Interviewer: An arginine stands on the strands of this site, a positive charge among many small and nonpolar side chains. The target is a DUF3168 domain-containing protein from Streptomyces, and the design is a 64-residue minibinder.

The target sequence is: MSYTVDLLDGLARMLAAAGAGHYQPNGVYAGSETAITIAALPPAPDRCICLSAYPVADSPVLTDVTTGVQVRTRAGADPREADALDDQVLDVLHGAGPLLLGAVRVQLITRTAGAPIGADSSGRMERASTYHVRAHRAHPRLE

The starting binder is: SEYTEAQLKRILARALRKFRAVLDKYGGRDMERAYRAFDEFLEAYEFVQRRLARIYARDGRPPQ

Folding the sequences together gives this model.
Amino acid sequence: MSYTVDLLDGLARMLAAAGAGHYQPNGVYAGSETAITIAALPPAPDRCICLSAYPVADSPVLTDVTTGVQVRTRAGADPREADALDDQVLDVLHGAGPLLLGAVRVQLITRTAGAPIGADSSGRMERASTYHVRAHRAHPRLE
Amino acid sequence: SEYTEAQLKRILARALRKFRAVLDKYGGRDMERAYRAFDEFLEAYEFVQRRLARIYARDGRPPQ
Repeated sequence: MSYTVDLLDGLARMLAAAGAGHYQPNGVYAGSETAITIAALPPAPDRCICLSAYPVADSPVLTDVTTGVQVRTRAGADPREADALDDQVLDVLHGAGPLLLGAVRVQLITRTAGAPIGADSSGRMERASTYHVRAHRAHPRLE
Repeated sequence: SEYTEAQLKRILARALRKFRAVLDKYGGRDMERAYRAFDEFLEAYEFVQRRLARIYARDGRPPQ
């Protein structure tokens, strides 16, 4: 399993365990649920927390990695709904660590930026926030 | 520093349209491009918000 897959899967499960939504990586989401997804916002349900990873330029520490994670939240036409989802993500992720997500040892997660990003074509309001995850791949068999 | 409120709002609207166009085209397929677009949008957003805040303070208006 790759570092990025383990990281995003772990973050999604962490959000689900905290009650921010449901994470069904191989399933279907009910319309009443808040979907936690990776990479893409689905057509439904309206309420969604979507996680995506991006590289952060150069870490001076070769054994530690800083990974960017963009979190997009979407809900209905009232922007306060997407704001509330974004706040739930913040409450769970910001300041988290140390913790273990699969083979990824996370030292600290911090939110670095956020902004409203308007509505999609269906009028559903969205926010985007970025998090920096300082982590490294653990080697569980040799330790 | 001599932008009108209307000019600032147009700058932000254009930046948002540009970012959302990149999301629609490349989101999920080219996340590096999507992230660079978001960073560019954030620069415009902060540029506009900082200047709008100065205009509202100068005019004795609450932030919007």

How do they meet?

Designer: All the structures and binding changes here are computed predictions, not observations. On the binder's first helix, Leu16 and Phe19 rest against target Ile117, Leu23 lies against that arginine, Arg72, and Arg20 reaches target Glu126. The second helix runs across the target's strands. Each step is compared with the template, the best design so far.

Interviewer: Is binding to the target enhanced by F38T?

Designer: No, it is predicted to be diminished. Binder Phe38, on the second helix, sits against target Ala128 and Thr130. With the small, polar threonine, no reliable bound arrangement emerges, perhaps because that patch loses its cover.

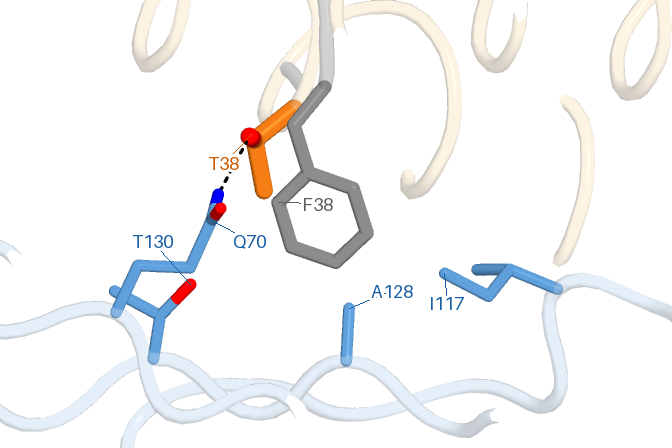
F38T is shown with the old side chain gray, the new one orange, and target Gln70, Ile117, Ala128 and Thr130 blue. Throughout, dashed lines are the polar contacts of just the one model drawn; the text counts only contacts that most of the models share.

Interviewer: If L23Q and F38T were made together, would the binder lose grip?

Designer: Yes, its predicted grip loosens greatly, and its placement is uncertain. This is a larger setback than F38T alone, which suggests that polar glutamine is a poor substitute for leucine against target Arg72.

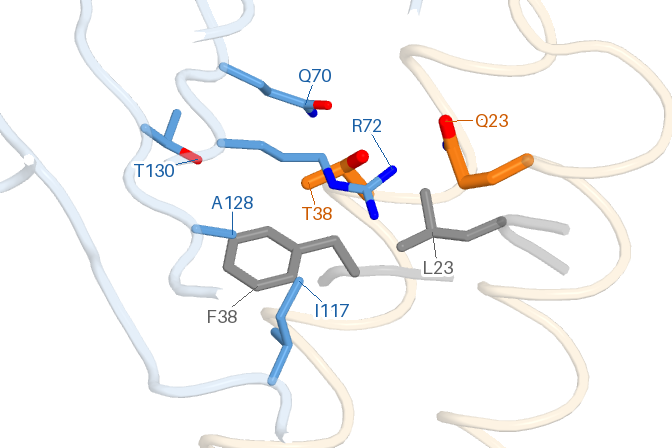
L23Q and F38T are shown with target Gln70, Arg72, Ile117, Ala128 and Thr130.

Interviewer: How would you characterise the effect of F38V?

Designer: Very unfavourable: predicted binding suffers badly, with no dependable complex. Valine is nonpolar, so greasiness alone seems insufficient. The binder probably needs the ring's reach toward target Ala128 and Thr130, though that does not explain why valine fares worse than threonine.

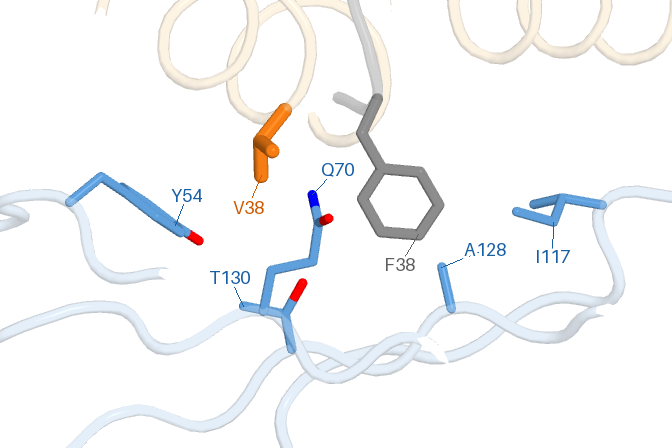
F38V is shown with target Tyr54, Gln70, Ala128 and Thr130.

Interviewer: Does R20Y with F38G enhance binding?

Designer: No, modelled binding is greatly diminished. Binder Arg20 forms a salt bridge with target Glu126 and a hydrogen bond to the backbone of target Ile117. This variant gives up both that charge and the Phe38 ring, and cannot be placed reliably. The blame cannot be divided between the mutations.

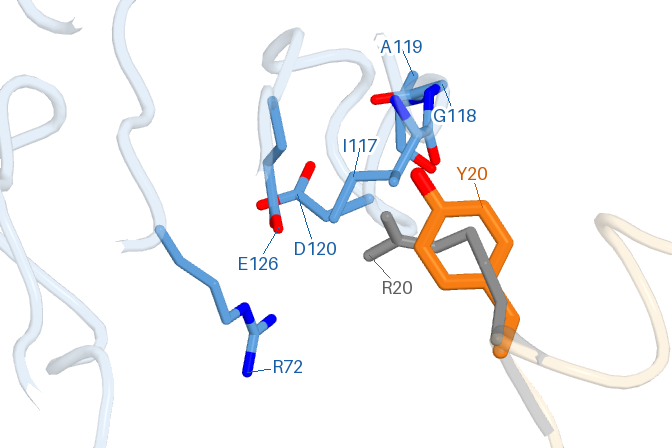
R20Y is shown with target Arg72, Ile117 and Glu126, the variant overlaid on the template's pose.

Interviewer: Would A34V with L42V loosen the grip?

Designer: No, the grip is predicted to tighten, and this becomes the template. On the second helix, Ala34 has no consistent partner, whereas Val34 grazes target Gln70. Val42 keeps leucine's contact with target Ala113. Binder Phe38 also gains contact with target Ile117, and binder Phe41 with target Ala115. The helix may settle more snugly, but neither mutation can take the credit alone.

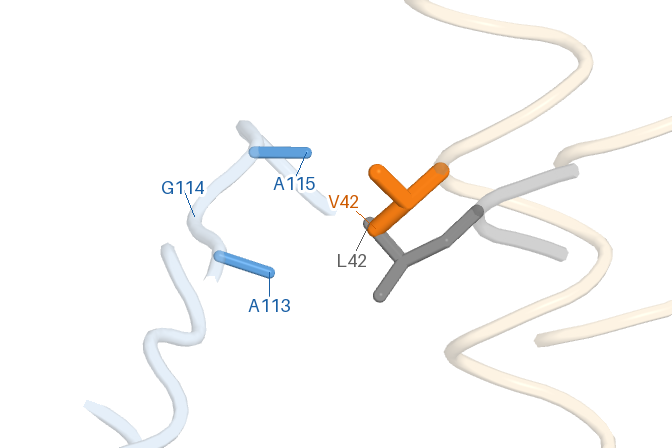
L42V is shown with target Ala113, Gly114 and Ala115.

Interviewer: What is the effect of E32P?

Designer: Neutral: computed binding is about the same, so the template stays. Binder Glu32 only brushes target Pro55, and the new proline makes no lasting contact. Proline often disrupts helices, but may be tolerated this early in the second one.

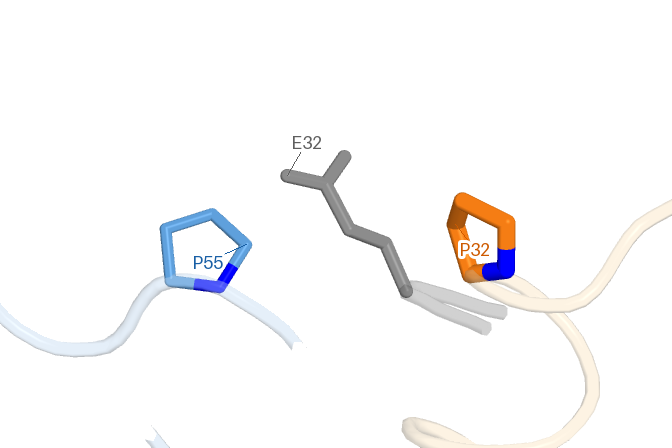
E32P is shown with target Pro55.

Interviewer: Is binding enhanced by F41Y?

Designer: Yes, it is predicted to be enhanced, and Tyr41 joins the template. Binder Phe41 lies against target Ala115 and Ile117. Tyrosine keeps the Ala115 contact and adds a hydrogen bond to the backbone of target Pro116. Its hydroxyl probably satisfies an exposed backbone group while the ring still provides packing.

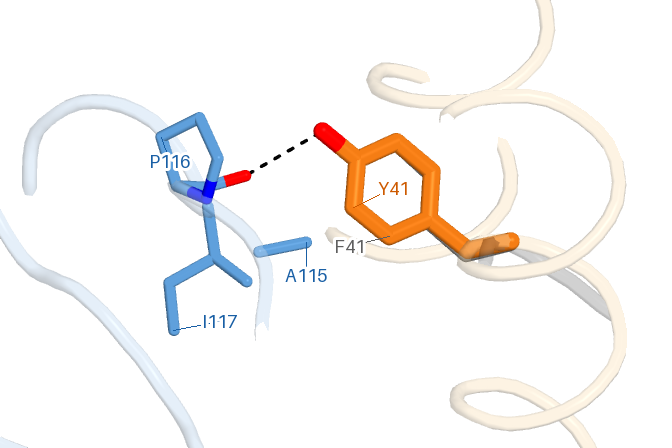
F41Y is shown with target Ala115, Pro116 and Ile117.

Interviewer: Would the L23R variant lose grip?

Designer: Yes, its modelled grip loosens sharply, leaving no trustworthy bound position. Binder Leu23 leans on target Arg72, so an arginine here would probably bring repelling positive charges together.

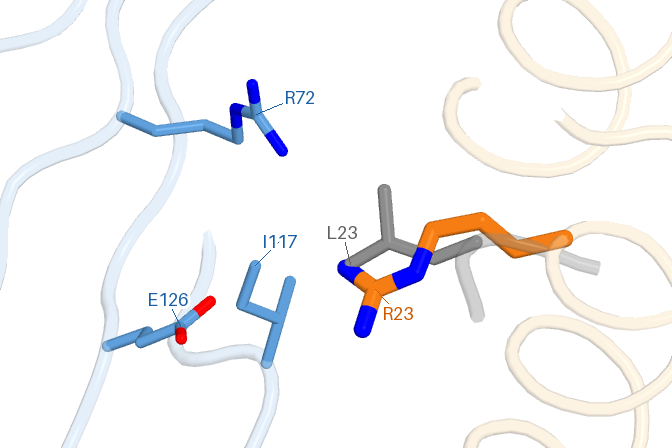
L23R is shown with target Arg72, Ile117 and Glu126.

Interviewer: Characterise the effect of R20M.

Designer: Strongly unfavourable: predicted binding suffers, and the complex becomes uncertain. In this template, binder Arg20 pairs with target Glu126 and hydrogen bonds to the target backbone at Ile117 and Ala119. Methionine is long but lacks the charge and hydrogen bond donors. Those apparently outweigh any cost of sitting near the like charge of target Arg72.

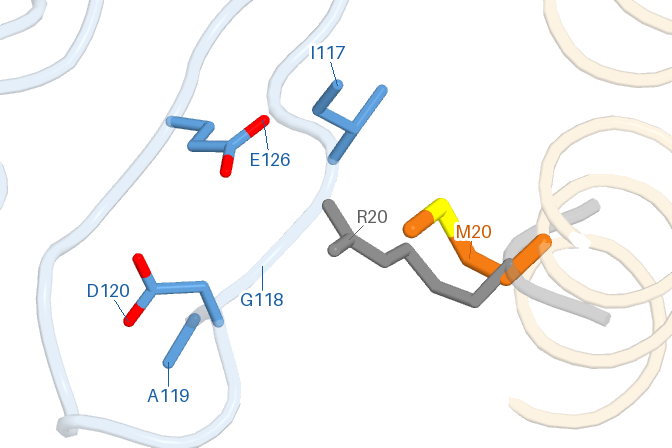
R20M is shown with target Ile117, Ala119 and Glu126.

Interviewer: Does L23E enhance binding?

Designer: No, computed binding is diminished. Glutamate replaces leucine's packing against target Arg72 with a salt bridge, while binder Phe38 loses contact with target Thr130. The charge pair may not repay the lost nonpolar contact and the cost of stripping water from glutamate.

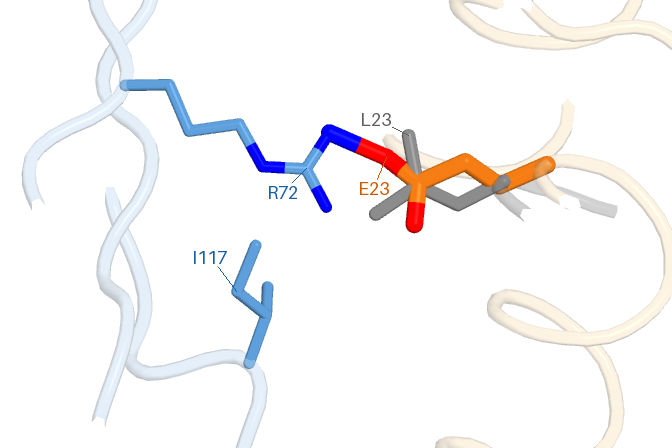
L23E is shown with target Arg72 and Ile117.

Interviewer: If V42W were made, would the grip loosen?

Designer: Yes, it is expected to loosen. Binder Val42 touches target Ala113, and tryptophan extends to Gly114 as well. Binder Tyr35 gains contacts with target Ser52 and Gln70, but binder Phe38 loses target Gly114 and Thr130. The bulky ring may shift the helix into a poorer fit.

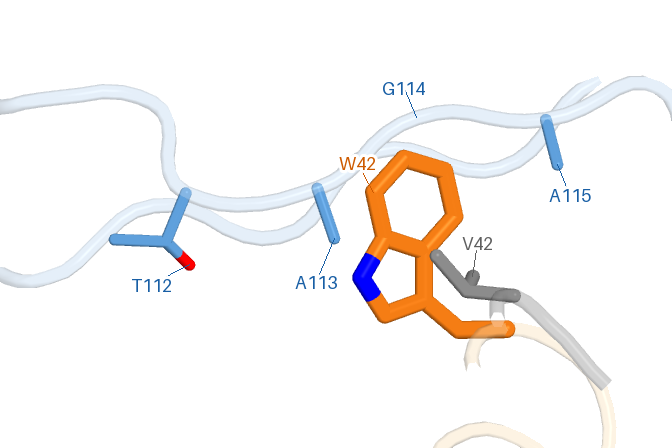
V42W is shown with target Thr112, Ala113, Gly114 and Ala115.

Interviewer: What effect do R20P and V34A have together?

Designer: A very unfavourable one: modelled binding suffers heavily, with no convincing placement. Proline cannot make arginine's salt bridge or hydrogen bonds to the target, and may distort the first helix. Alanine shortens the side chain that skims target Gln70. Proline is the likelier cause, given R20M, but this step does not isolate it.

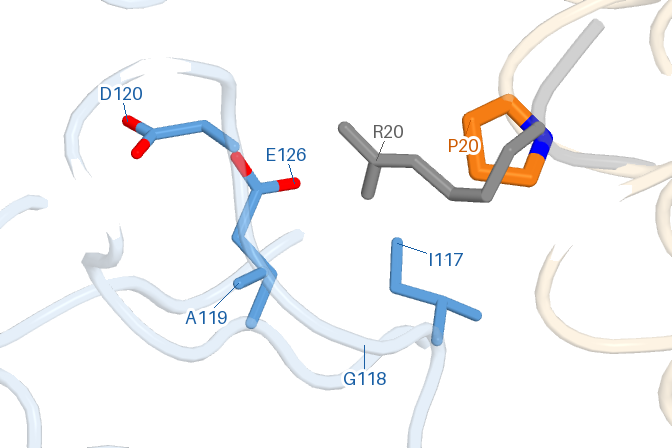
R20P is shown with target Ile117, Ala119 and Glu126, the variant overlaid on the template's pose.

Interviewer: Is binding enhanced by Y35L?

Designer: No, it is essentially unaltered in the prediction, and the template stays. Binder Tyr35, on the second helix, lies against target Tyr54 and Thr130. Leucine keeps only Tyr54, and binder Val42 loses target Ala113. The aromatic ring appears dispensable here.

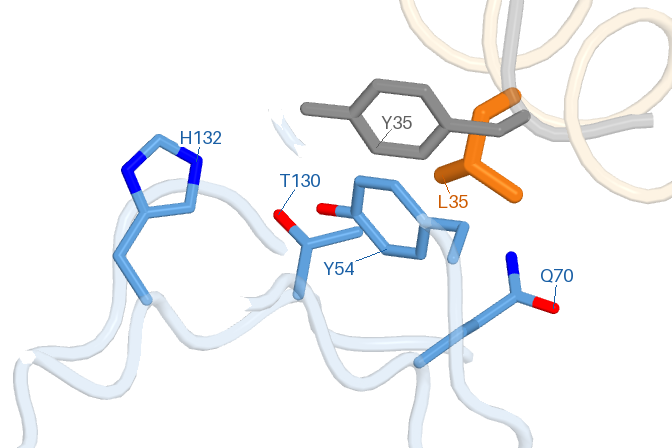
Y35L is shown with target Tyr54, Gln70, Thr130 and His132.

Interviewer: Would R20Y on its own cost the binder grip?

Designer: Yes, the predicted grip loosens greatly, and no clear binding position emerges. Tyrosine can donate a hydrogen bond, but being neutral, it cannot replace arginine's salt bridge with target Glu126, a likely reason for the loss.

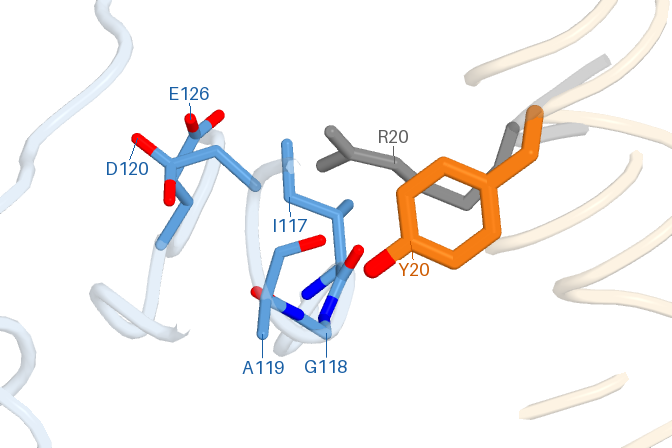
R20Y is shown with target Ile117, Ala119 and Glu126, the variant overlaid on the template's pose.

Interviewer: How would you characterise L23K?

Designer: Very unfavourable: computed binding suffers severely, and the bound arrangement is unreliable. Like L23R, it puts a positive charge where leucine meets target Arg72. Both fare worse than glutamate, consistent with repulsion adding to the loss of packing.

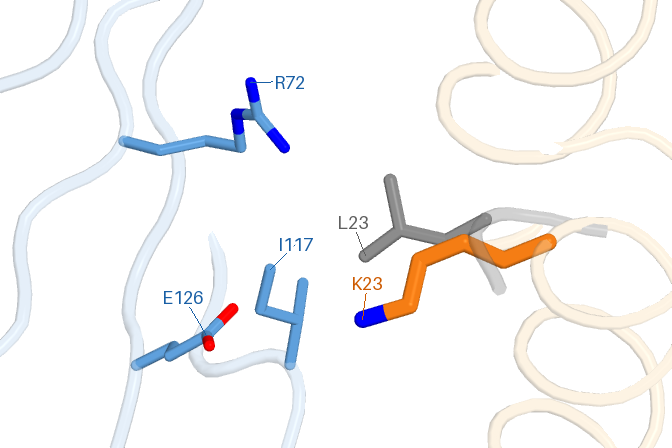
L23K is shown with target Arg72, Ile117 and Glu126.

Interviewer: Does M31Y enhance binding?

Designer: No, predicted binding is essentially unaltered, so methionine stays. On the second helix, Met31 lightly touches target Ser52, Ala53, Tyr54 and Gln70. Tyrosine rests against Ser52 and the target's loop residue Ala39, hydrogen bonding to the latter's backbone, while binder Phe38 loses target Thr130. The gains and losses may cancel.

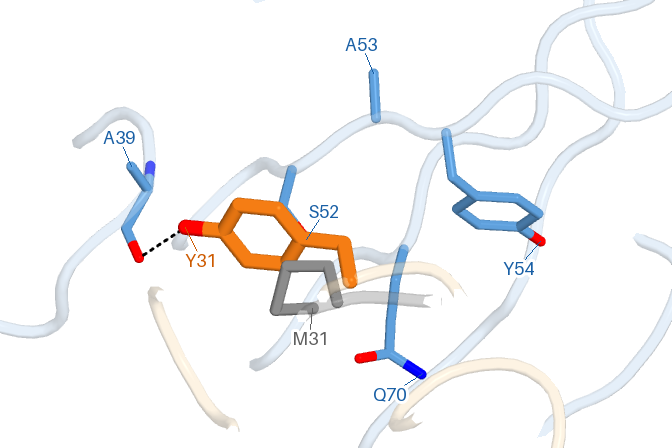
M31Y is shown with target Ala39, Ser52, Tyr54 and Gln70.

Interviewer: Would the Y35A variant lose grip?

Designer: No, its predicted grip tightens greatly, and Ala35 enters the template. Alanine still touches target Tyr54, and binder Met31 now settles against that ring too, although binder positions 35 and 38 both lose target Thr130. Removing bulk may let the helix seat better, with leucine still too large to allow it. The contacts alone do not explain so large a gain.

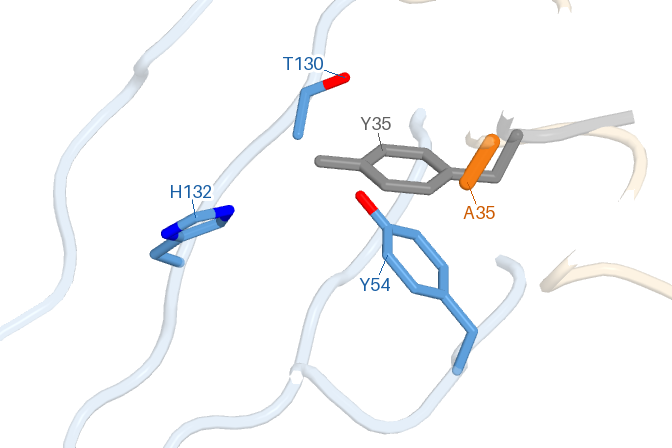
Y35A is shown with target Tyr54, Thr130 and His132.

Interviewer: Characterise the effect of F38L with Y41W.

Designer: Unfavourable: modelled binding suffers. Binder Phe38 now covers target Gly114, Ala115 and Ala128, whereas leucine meets target Gln70 and Ala128. Tryptophan keeps tyrosine's hydrogen bond to the backbone of target Pro116, but loses its packing against Ala115 and Ile117. Both mutations reduce contact with that strand, and either could be responsible.

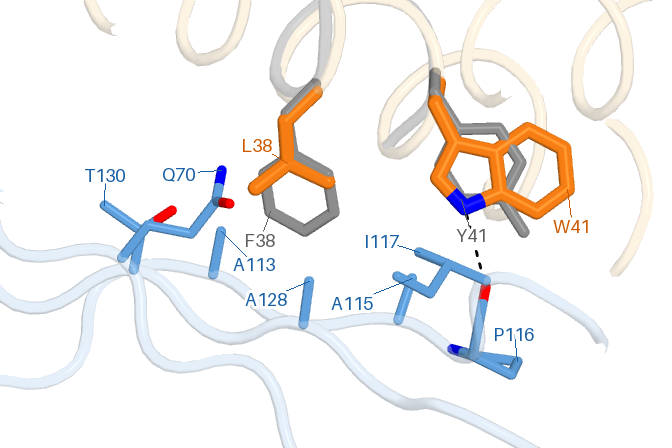
F38L and Y41W are shown with target Gln70, Ala115, Pro116, Ile117 and Ala128.

Interviewer: On the current template, is binding enhanced by R20Y?

Designer: No, it is predicted to be greatly diminished. Tyrosine keeps a hydrogen bond to the backbone of target Ile117 and rests against that residue, but the salt bridge to target Glu126 is gone. Binder Leu23 also loses target Arg72, and binder Phe38 loses target Ala115. A backbone bond without the charge pair seems insufficient.

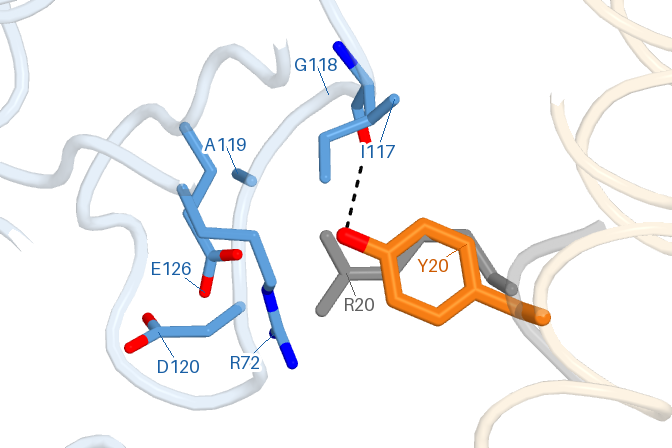
R20Y is shown with target Arg72, Ile117 and Glu126.

Interviewer: Which design comes out best overall?

Designer: The one carrying A34V, Y35A, F41Y and L42V. It is predicted to bind far better than the start, and its interface is modelled with confidence.

Its sequence is: SEYTEAQLKRILARALRKFRAVLDKYGGRDMERVARAFDEYVEAYEFVQRRLARIYARDGRPPQ

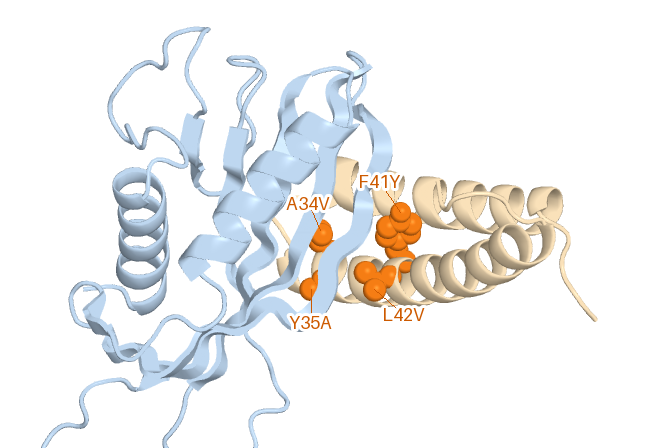
The whole final complex is shown with the target pale blue, the binder pale orange, and side chains that differ from the start as orange spheres.

Interviewer: So what does this target want from a binder?

Designer: On the first helix, the predictions favour arginine at position 20, linking target Glu126 and the Ile117 backbone, and nonpolar leucine at 23 against target Arg72. Binder Leu16 and Phe19 cover target Ile117, and on the second helix Tyr45 covers target Ala115 and Pro116, though no step varies them.

The second helix does best with phenylalanine at 38 over the target's small strand residues, tyrosine at 41 for packing plus a backbone hydrogen bond, and a small alanine at 35 facing target Tyr54. Valines at 34 and 42 are favoured as a pair, while positions 31 and 32 tolerate the mutations tried.

The predictions argue against replacing binder Arg20, shrinking Phe38, putting tryptophan at 42, or placing a charge at 23, especially a positive one.